Side-chain swaps in a nanobody against a 4Fe-4S ferredoxin-type protein

The target was a 4Fe-4S ferredoxin-type domain-containing protein from Eubacteriales.

Target sequence: MKAKKLQRIPSVYVNKALCKGCGICAAMCPRKVIALDSLKKAVVINPAACAGCEKCVMLCPDFAINLED

Starting nanobody, numbered sequentially along the chain: DVQLVESGGGSVQAGGSLRLSCAASGKSFSILMVGWFRQAPGKEREGVAAGLSNMRETYYADSVKGRFTVSLDNAENTVYLQMNSLKPEDTALYYCAARVRLYYPGGSGRSKVYWGQGTQVTVSS

Here is the predicted structure of the unmutated complex.
């Protein structure tokens, strides 16, 4: 199955040094790719679920989240 | 690609004002979001001000709220930071950042963040 259909899953990257922990990206991600760690920094917990919608990217005022194909 | 070049930094007495500029240049791009960041010696880089390209949503660090204003001239692709009532604590290397979308024949890619090289602001008491 998977070998006959290639699905491109974007790489999600969080720059924790820039992240101030507002939590918007985790709350608004429809596929629950992002959560907050114990320091309230954004962290990728389910990268395989990412659909590439870029909602988290556009909502982050700290410029801390990027997607790459 | 896109290049960001900051200008307008310098030395100023406490209570003074400076206006930073950041010119974005490149081929076939649009600005989605802009931001200003700063890094003082021995500290991590921190966000100071940010805004959507239409400026309908802006964000400021608590330490600068009411004193700094971010703006964008979409026609000139130039980002500004107006800094008033400057304090010695505002001394830092200031970076502009822009999240842009690049356009190619046949489409566009993921948005990317580009950073300037920084401009120094020094506020003396």
């Amino acid at each position: 199955m998977k070998a006959k259909k290639l699905q491109r899953i974007p790489s999600v990257y969080v720059n924790k040094a820039l992240c101030k922990g507002c939590g918007i990206c985790a709350a608004m991600c429809p596929r629950k790719v992002i959560a907050l760690d114990s320091l309230k920094k954004a962290v990728v917990i389910n990268p395989a679920a990412c659909a590439g919608c870029e909602k988290c990217v556009m909502l982050c005022p700290d410029f801390a989240i990027n997607l790459e194909d | 690609d896109v290049q960001l070049v900051e200008s307008g930094g310098g030395s100023v007495q406490a209570g003074g004002s400076l206006r930073l500029s950041c010119a974005a240049s490149g081929k076939s791009f649009s600005i989605l979001m802009v931001g200003w960041f700063r890094q003082a010696p021995g500290k991590e880089r921190e966000g100071v001000a940010a805004g959507l390209s239409n400026m309908r949503e802006t964000y400021y660090a608590d330490s600068v709220k009411g004193r700094f204003t971010v703006s964008l001239d979409n026609a000139e692709n130039t980002v500004y930071l107006q800094m008033n009532s400057l304090k010695p604590e505002d001394t830092a290397l200031y970076y502009c950042a822009a999240r842009v979308r690049l356009y190619y024949p046949g489409g566009s890619g993921r948005s990317k963040v580009y950073w300037g090289q920084g401009t120094q602001v020094t506020v003396s008491s």

All structures and binding effects here were computed predictions, not experimental measurements.

The first candidate combined Met33Arg in CDR1 with Arg110Tyr and Ser111Asn in CDR3. Met33 had rested on target Phe63, and Ser111 had grazed target Glu54 and Val57. Arg110 had formed salt bridges with target Glu54 and Asp69, hydrogen-bonded to the Gly52 backbone and leaned on Leu67. Predicted recognition was far poorer than for the baseline, the best design so far and here the starting nanobody. No reliable pose emerged to explain why.

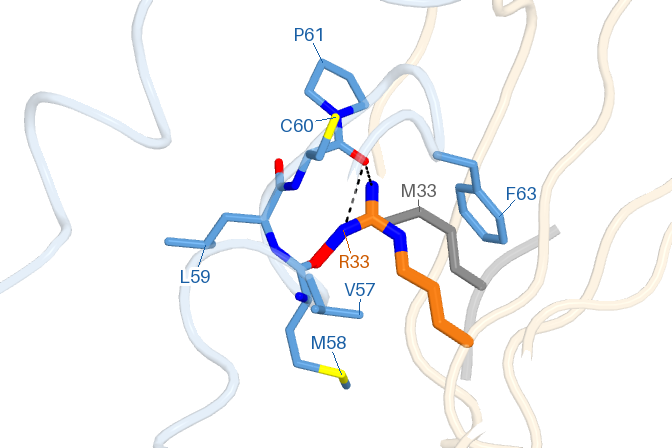
Met33Arg near target Val57, Met58, Cys60 and Phe63, with the old side chain gray, the new one orange and target residues blue. Dashes in these pictures mark polar contacts in a single prediction; a bond that most other predictions lack is treated as absent in the text.

Next came Arg110Glu, reversing the charge facing target Glu54 and Asp69, and Val113Leu, enlarging a CDR3 residue that sat on target Phe63. Against the baseline, computed binding was much weaker. The pose was uncertain, but repulsion between glutamate and the target's acidic groups was a plausible contributor.

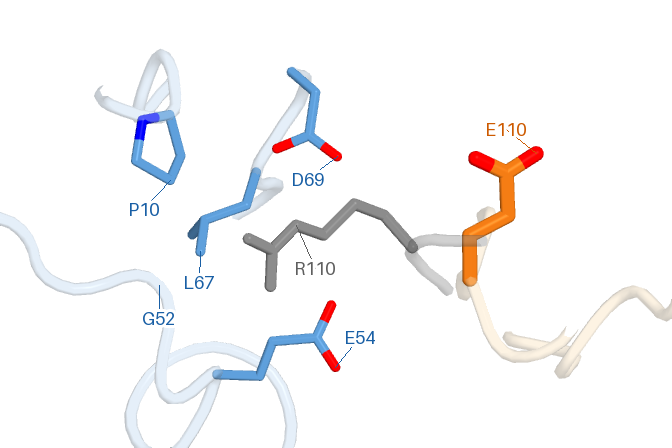
Arg110Glu overlaid on the earlier pose, beside target Glu54, Leu67 and Asp69.

Met33Lys, Arg101Thr and Arg110Tyr replaced a contact with target Phe63 and both CDR3 arginines that paired with target Glu54. The set seemed to strongly disfavor the modelled complex. It had no dependable placement, though removing both positive partners of Glu54 may have been costly.

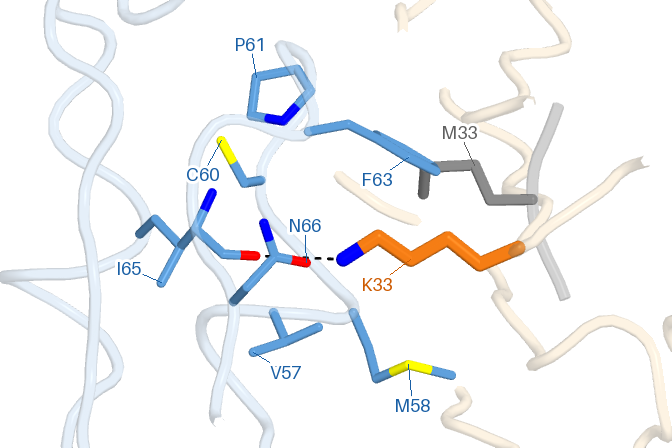
Met33Lys near target Val57, Met58, Cys60 and Phe63.

Leu32Phe, Ala97Leu and Ser111Arg enlarged residues that had met target Met58, Phe63 and the Glu54/Val57 patch, respectively. Recognition was predicted to fall far below the baseline. The geometry stayed unresolved, leaving crowding as one possible explanation.

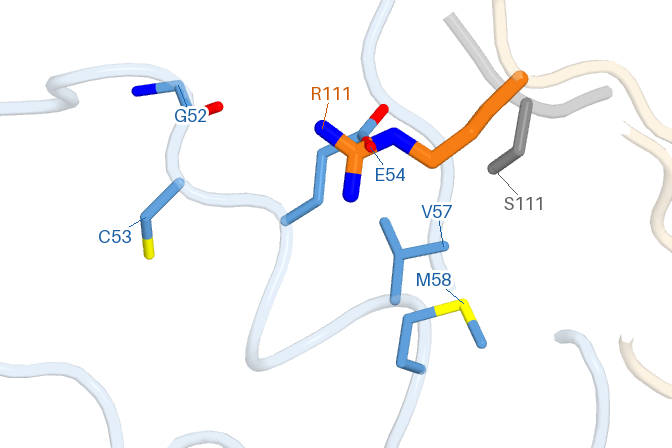
Ser111Arg overlaid on the earlier pose, near target Glu54, Val57 and Met58.

Another candidate paired Leu32Phe with Gly35Leu, both in CDR1, where Leu32 had touched target Met58 and Gly35 had just reached target Phe63. Expected binding was much weaker than the baseline's, with no convincing pose. Glycine may have left room that the Phe63 ring needed, although neither swap was tested alone.

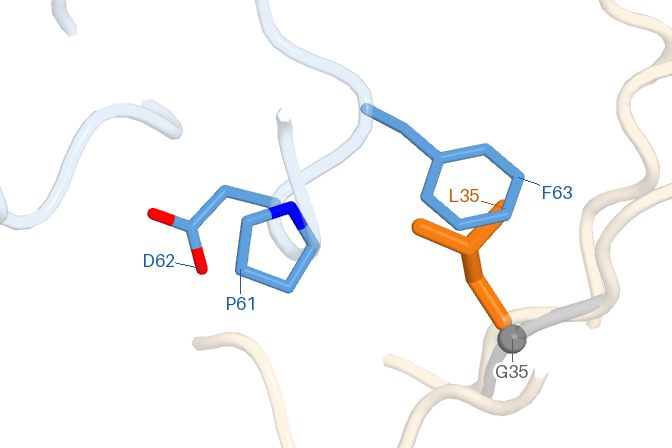
Gly35Leu overlaid on the earlier pose, beside target Pro61, Asp62 and Phe63.

Met33Lys, Ser111Arg and Val113Thr changed two nonpolar neighbors of target Phe63 and the serine near target Glu54. Relative to the baseline, they appeared to disfavor complex formation in the prediction. Contacts could not be assigned, but threonine's hydroxyl might have suited the aromatic ring less than valine's methyl.

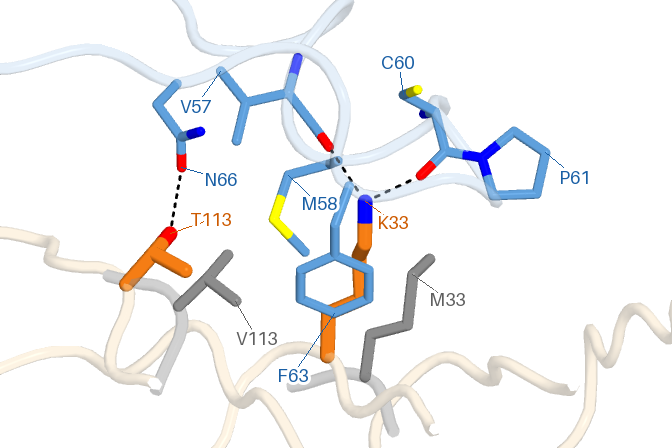
Met33Lys and Val113Thr with target Val57, Met58, Phe63 and Asn66.

Arg101Thr and Arg110Glu, at the residues salt-bridged to target Glu54, came with Tyr104Leu at a CDR3 position lacking any lasting contact. Computed recognition was far poorer, and the nanobody found no clear placement. Trading two positive charges for a negative one probably suited this acidic patch badly.

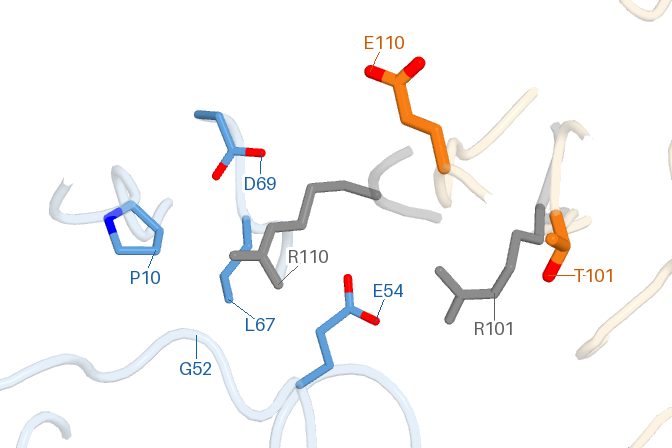
Arg110Glu and Arg101Thr overlaid on the earlier pose, near target Glu54 and Asp69.

Ser111Arg and Val113Thr were then tried on their own, replacing the light touch on target Glu54 and Val57 and the packing on target Phe63. Versus the baseline, predicted binding was much weaker, again without a trustworthy pose. The drop had been milder with Met33Lys included, a tentative hint that lysine helped there.

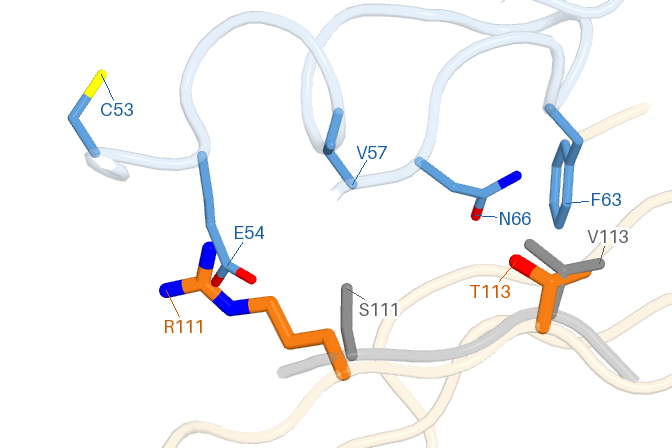
Ser111Arg and Val113Thr overlaid on the earlier pose, with target Glu54, Val57 and Phe63.

Ser111Phe and Val113Phe put rings at those same positions, beside target Glu54 and Phe63. The pair was predicted to strongly disfavor the complex. No arrangement stood out, and the rings may have been too large for spaces that had held serine and valine.

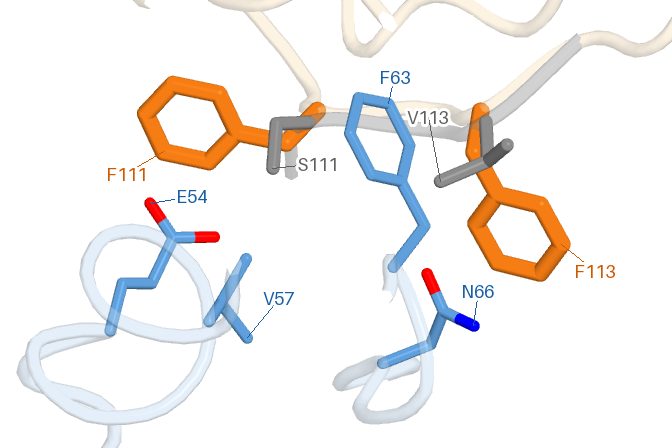
Val113Phe and Ser111Phe overlaid on the earlier pose, with target Glu54, Val57 and Phe63.

Tyr59Trp, Arg99Phe and Ser111Trp followed. Tyr59 in CDR2 had lain against target Pro61, and Ser111 near target Glu54. Arg99 in CDR3 had touched target Val57 and hydrogen-bonded to Asn66 and the Ile65 backbone. Modelled recognition was far poorer than the baseline's. The pose was unreliable, and bulky, rigid rings beside the target's helix were a possible cause.

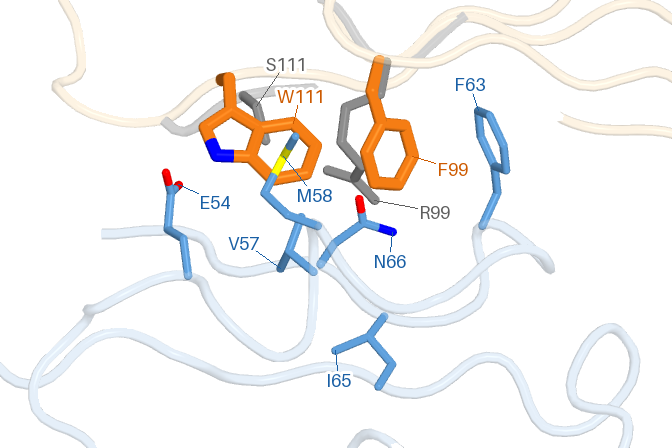
Arg99Phe and Ser111Trp overlaid on the earlier pose, near target Glu54, Val57, Ile65 and Asn66.

Ser30Thr changed a CDR1 residue with no persistent contact, while Met33Lys and Arg110Tyr revisited the partners of target Phe63 and the Glu54/Asp69 patch. Predicted binding was roughly equivalent, so the baseline stayed. Thr30 remained out of contact. Lys33 hydrogen-bonded to the backbone of target Val57, Met58 and Cys60 and touched Met58 and Phe63. Carbonyls exposed at a helix end are natural partners for a positive group. Tyr110 spread across target Pro10, Gly52, Glu54 and Leu67 through Asp69. Binder Ser111 gained a hydrogen bond to target Glu54, while binder Phe37 left target Leu18. The gains may have just offset the lost salt bridges. The contrast with the third candidate suggested that Arg101 mattered here, although position 30 also differed.

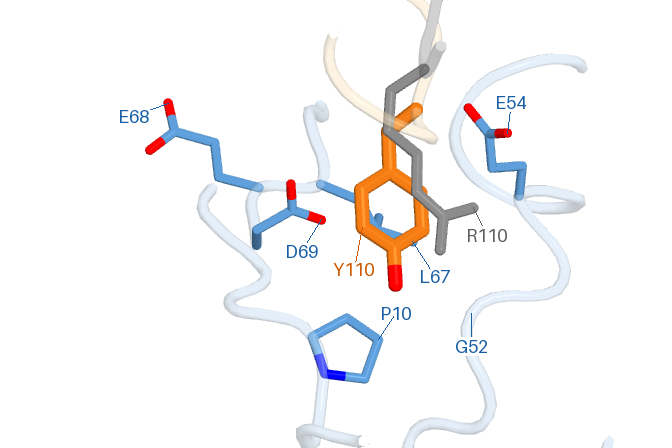
Arg110Tyr with target Pro10, Gly52, Glu54, Leu67, Glu68 and Asp69.

Ala97Asp and Arg110Thr altered a small contact with target Phe63 and the long side chain reaching target Glu54 and Asp69. They seemed to heavily disfavor the computed complex, which had no settled geometry. Burying a carboxylate against a ring could have been expensive, and threonine offered neither arginine's charge nor tyrosine's breadth.

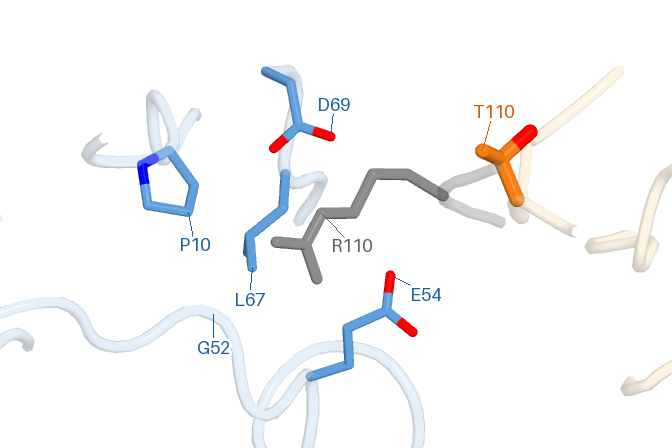
Arg110Thr overlaid on the earlier pose, near target Glu54, Leu67 and Asp69.

Met33Arg, Arg99Gln and Arg110Tyr replaced the residues meeting target Phe63, the Val57/Ile65/Asn66 surface and the acidic patch, respectively. Predicted recognition improved, and all three swaps entered the new baseline. Arg33 hydrogen-bonded to the backbone of target Val57, Met58 and Cys60 while lying against Met58 and Phe63. Gln99 gave up arginine's hydrogen bonds and nestled against target Val57 and Met58. Tyr110 covered target Pro10, Gly52, Glu54, Leu67 and Asp69.

Elsewhere, framework Glu44 formed a salt bridge with target Lys20, framework Arg45 made a backbone hydrogen bond to it, and binder Ser111 bonded to target Glu54. Binder Phe37 and Tyr59 lost touch with target Leu18 and Pro61, respectively. Perhaps neutral Gln99 eased crowding of positive charge near Arg33, but no swap was isolated.

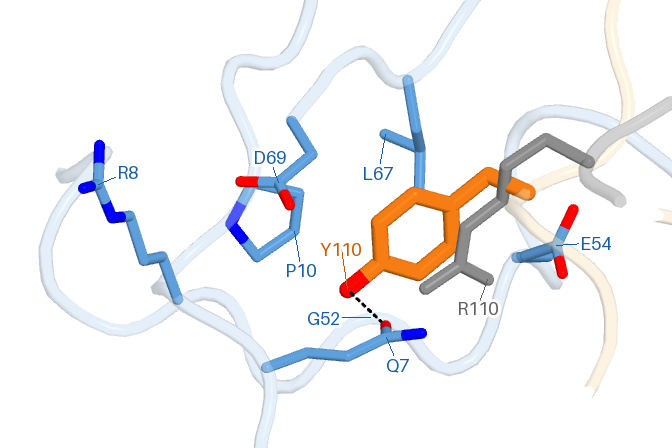
Arg110Tyr in this candidate, with target Pro10, Gly52, Glu54, Leu67 and Asp69.

From that baseline came Gln99Arg, Tyr103Leu and Val113Thr. Gln99 had touched target Val57 and Met58, Tyr103 in CDR3 had no regular partner, and Val113 had met target Phe63 and made a backbone hydrogen bond to Asn66. Computed binding was much weaker, with no credible pose. Arg99 may have competed with Arg33, or threonine may have suited Phe63 poorly.

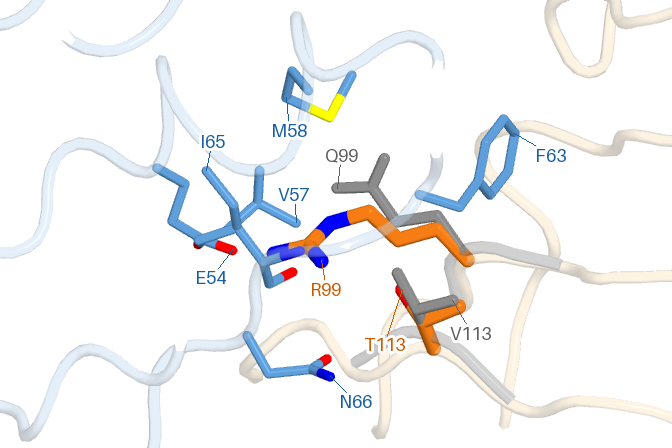
Gln99Arg and Val113Thr overlaid on the earlier pose, with target Val57, Met58, Phe63 and Asn66.

Ala98Gly, Arg101Phe and Tyr110Glu, all in CDR3, replaced a faint contact with target Phe63, a salt bridge to target Glu54 and the broad tyrosine contact. Relative to the baseline, they were predicted to strongly disfavor association. The placement was uncertain, but glutamate again would have faced an acidic surface.

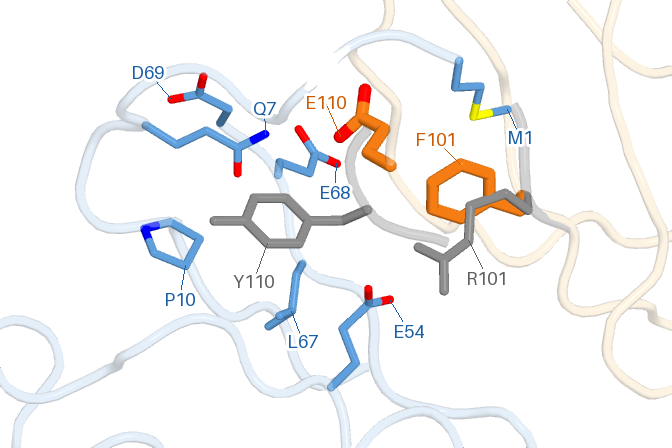
Tyr110Glu and Arg101Phe overlaid on the earlier pose, near target Glu54, Glu68 and Asp69.

Gly106Asn changed a CDR3 residue with no steady partner, and Tyr110Asn shortened the side chain spanning target Pro10, Glu54 and Leu67. Expected recognition was far poorer. Asn106 stayed unengaged, and Asn110 only brushed target Glu54. Binder Lys112 gained a salt bridge to target Glu68, while Arg33 stopped packing against target Met58. Lost coverage at 110 was the likeliest cause, though replacing glycine could also have strained the loop.

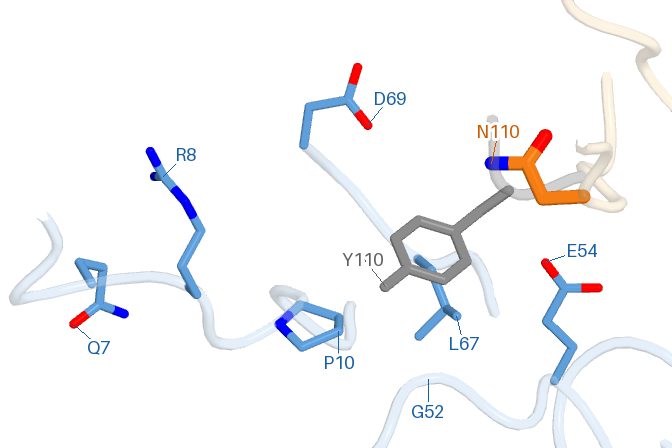
Tyr110Asn near target Pro10, Glu54, Leu67 and Asp69.

Arg33Met replaced the residue bonded to the backbone of target Val57, Met58 and Cys60, and Tyr103Phe trimmed a side chain without consistent contacts. Against the baseline, predicted binding was much weaker. No firm pose resulted, but methionine could not have made those bonds, suggesting that this baseline depended on them.

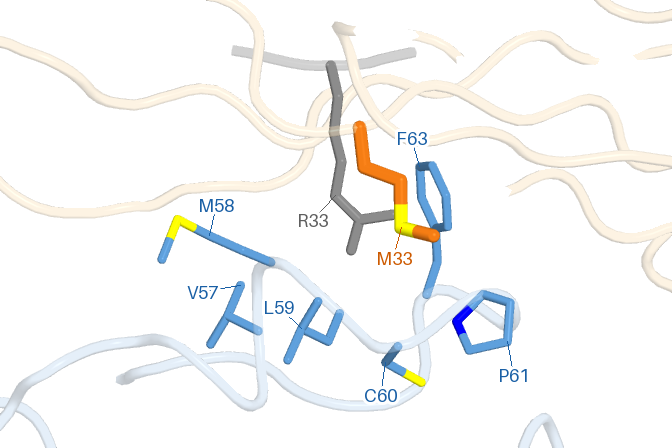
Arg33Met beside target Val57, Met58, Cys60 and Phe63.

Leu32Tyr and Ser111Asn changed a residue resting on target Met58 and one hydrogen-bonded to target Glu54. The pair seemed to favor the modelled complex, and both were carried forward. Tyr32 made no lasting contact, while Asn111 kept the backbone and side-chain bonds to Glu54 and also reached Met58. Binder Gln99 left target Val57 and gained Phe63, and framework Trp115 bonded to the Phe63 backbone. Arg33 lost its packing on target Met58, and Arg101 its salt bridge to target Glu54. Asparagine's modest extra reach may have helped, but its benefit could not be separated from that of Tyr32.

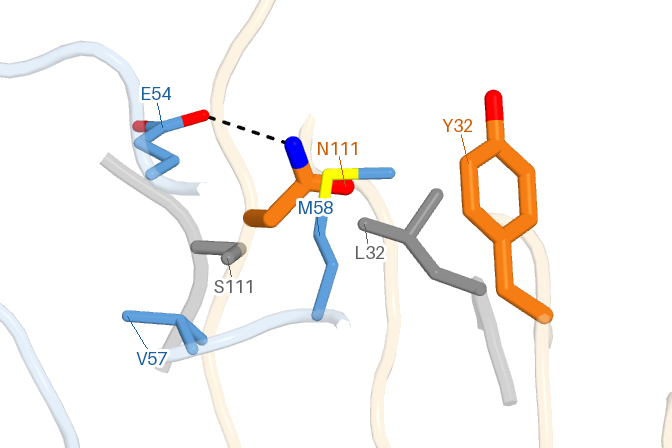
Ser111Asn and Leu32Tyr with target Glu54, Val57 and Met58.

That candidate was the best overall, carrying Leu32Tyr, Met33Arg, Arg99Gln, Arg110Tyr and Ser111Asn. It was predicted to bind far better than the start, with moderate confidence in the interface. It contained every swap from the first candidate, so their predicted value depended on having Gln99, Tyr32 or both alongside.

Final sequence: DVQLVESGGGSVQAGGSLRLSCAASGKSFSIYRVGWFRQAPGKEREGVAAGLSNMRETYYADSVKGRFTVSLDNAENTVYLQMNSLKPEDTALYYCAAQVRLYYPGGSGYNKVYWGQGTQVTVSS

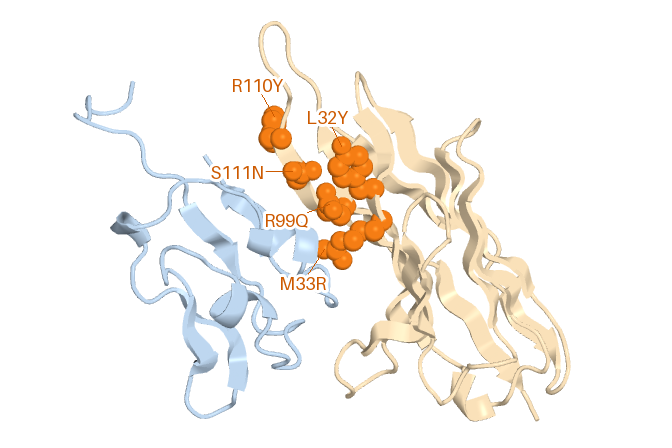
The final complex, with the target pale blue, the binder pale orange and side chains changed from the start as orange spheres.

For this target, the predictions favored surrounding its Phe63 with binder Phe37, Ala97, Val113 and Trp115, joined by Arg33 and Gln99. Position 33 suited a long, positive side chain reaching the backbone of target Val57, Met58 and Cys60, best paired with neutral glutamine at 99. Position 111 suited a compact polar residue that bonded to target Glu54. At the edges, binder Glu44 and Lys112 paired with target Lys20 and Glu68, while binder Arg45 and Trp115 covered target Leu18. Position 110 fared best with a large residue, tyrosine or arginine, although Tyr110 was not among the final model's main contacts.

The predictions argued against acidic or short side chains at 110, arginine or aromatic rings at 111, and replacing Gly35, Ala97, Arg101 or Val113. Those warnings came from combined swaps, mostly without reliable poses, so each remained tentative.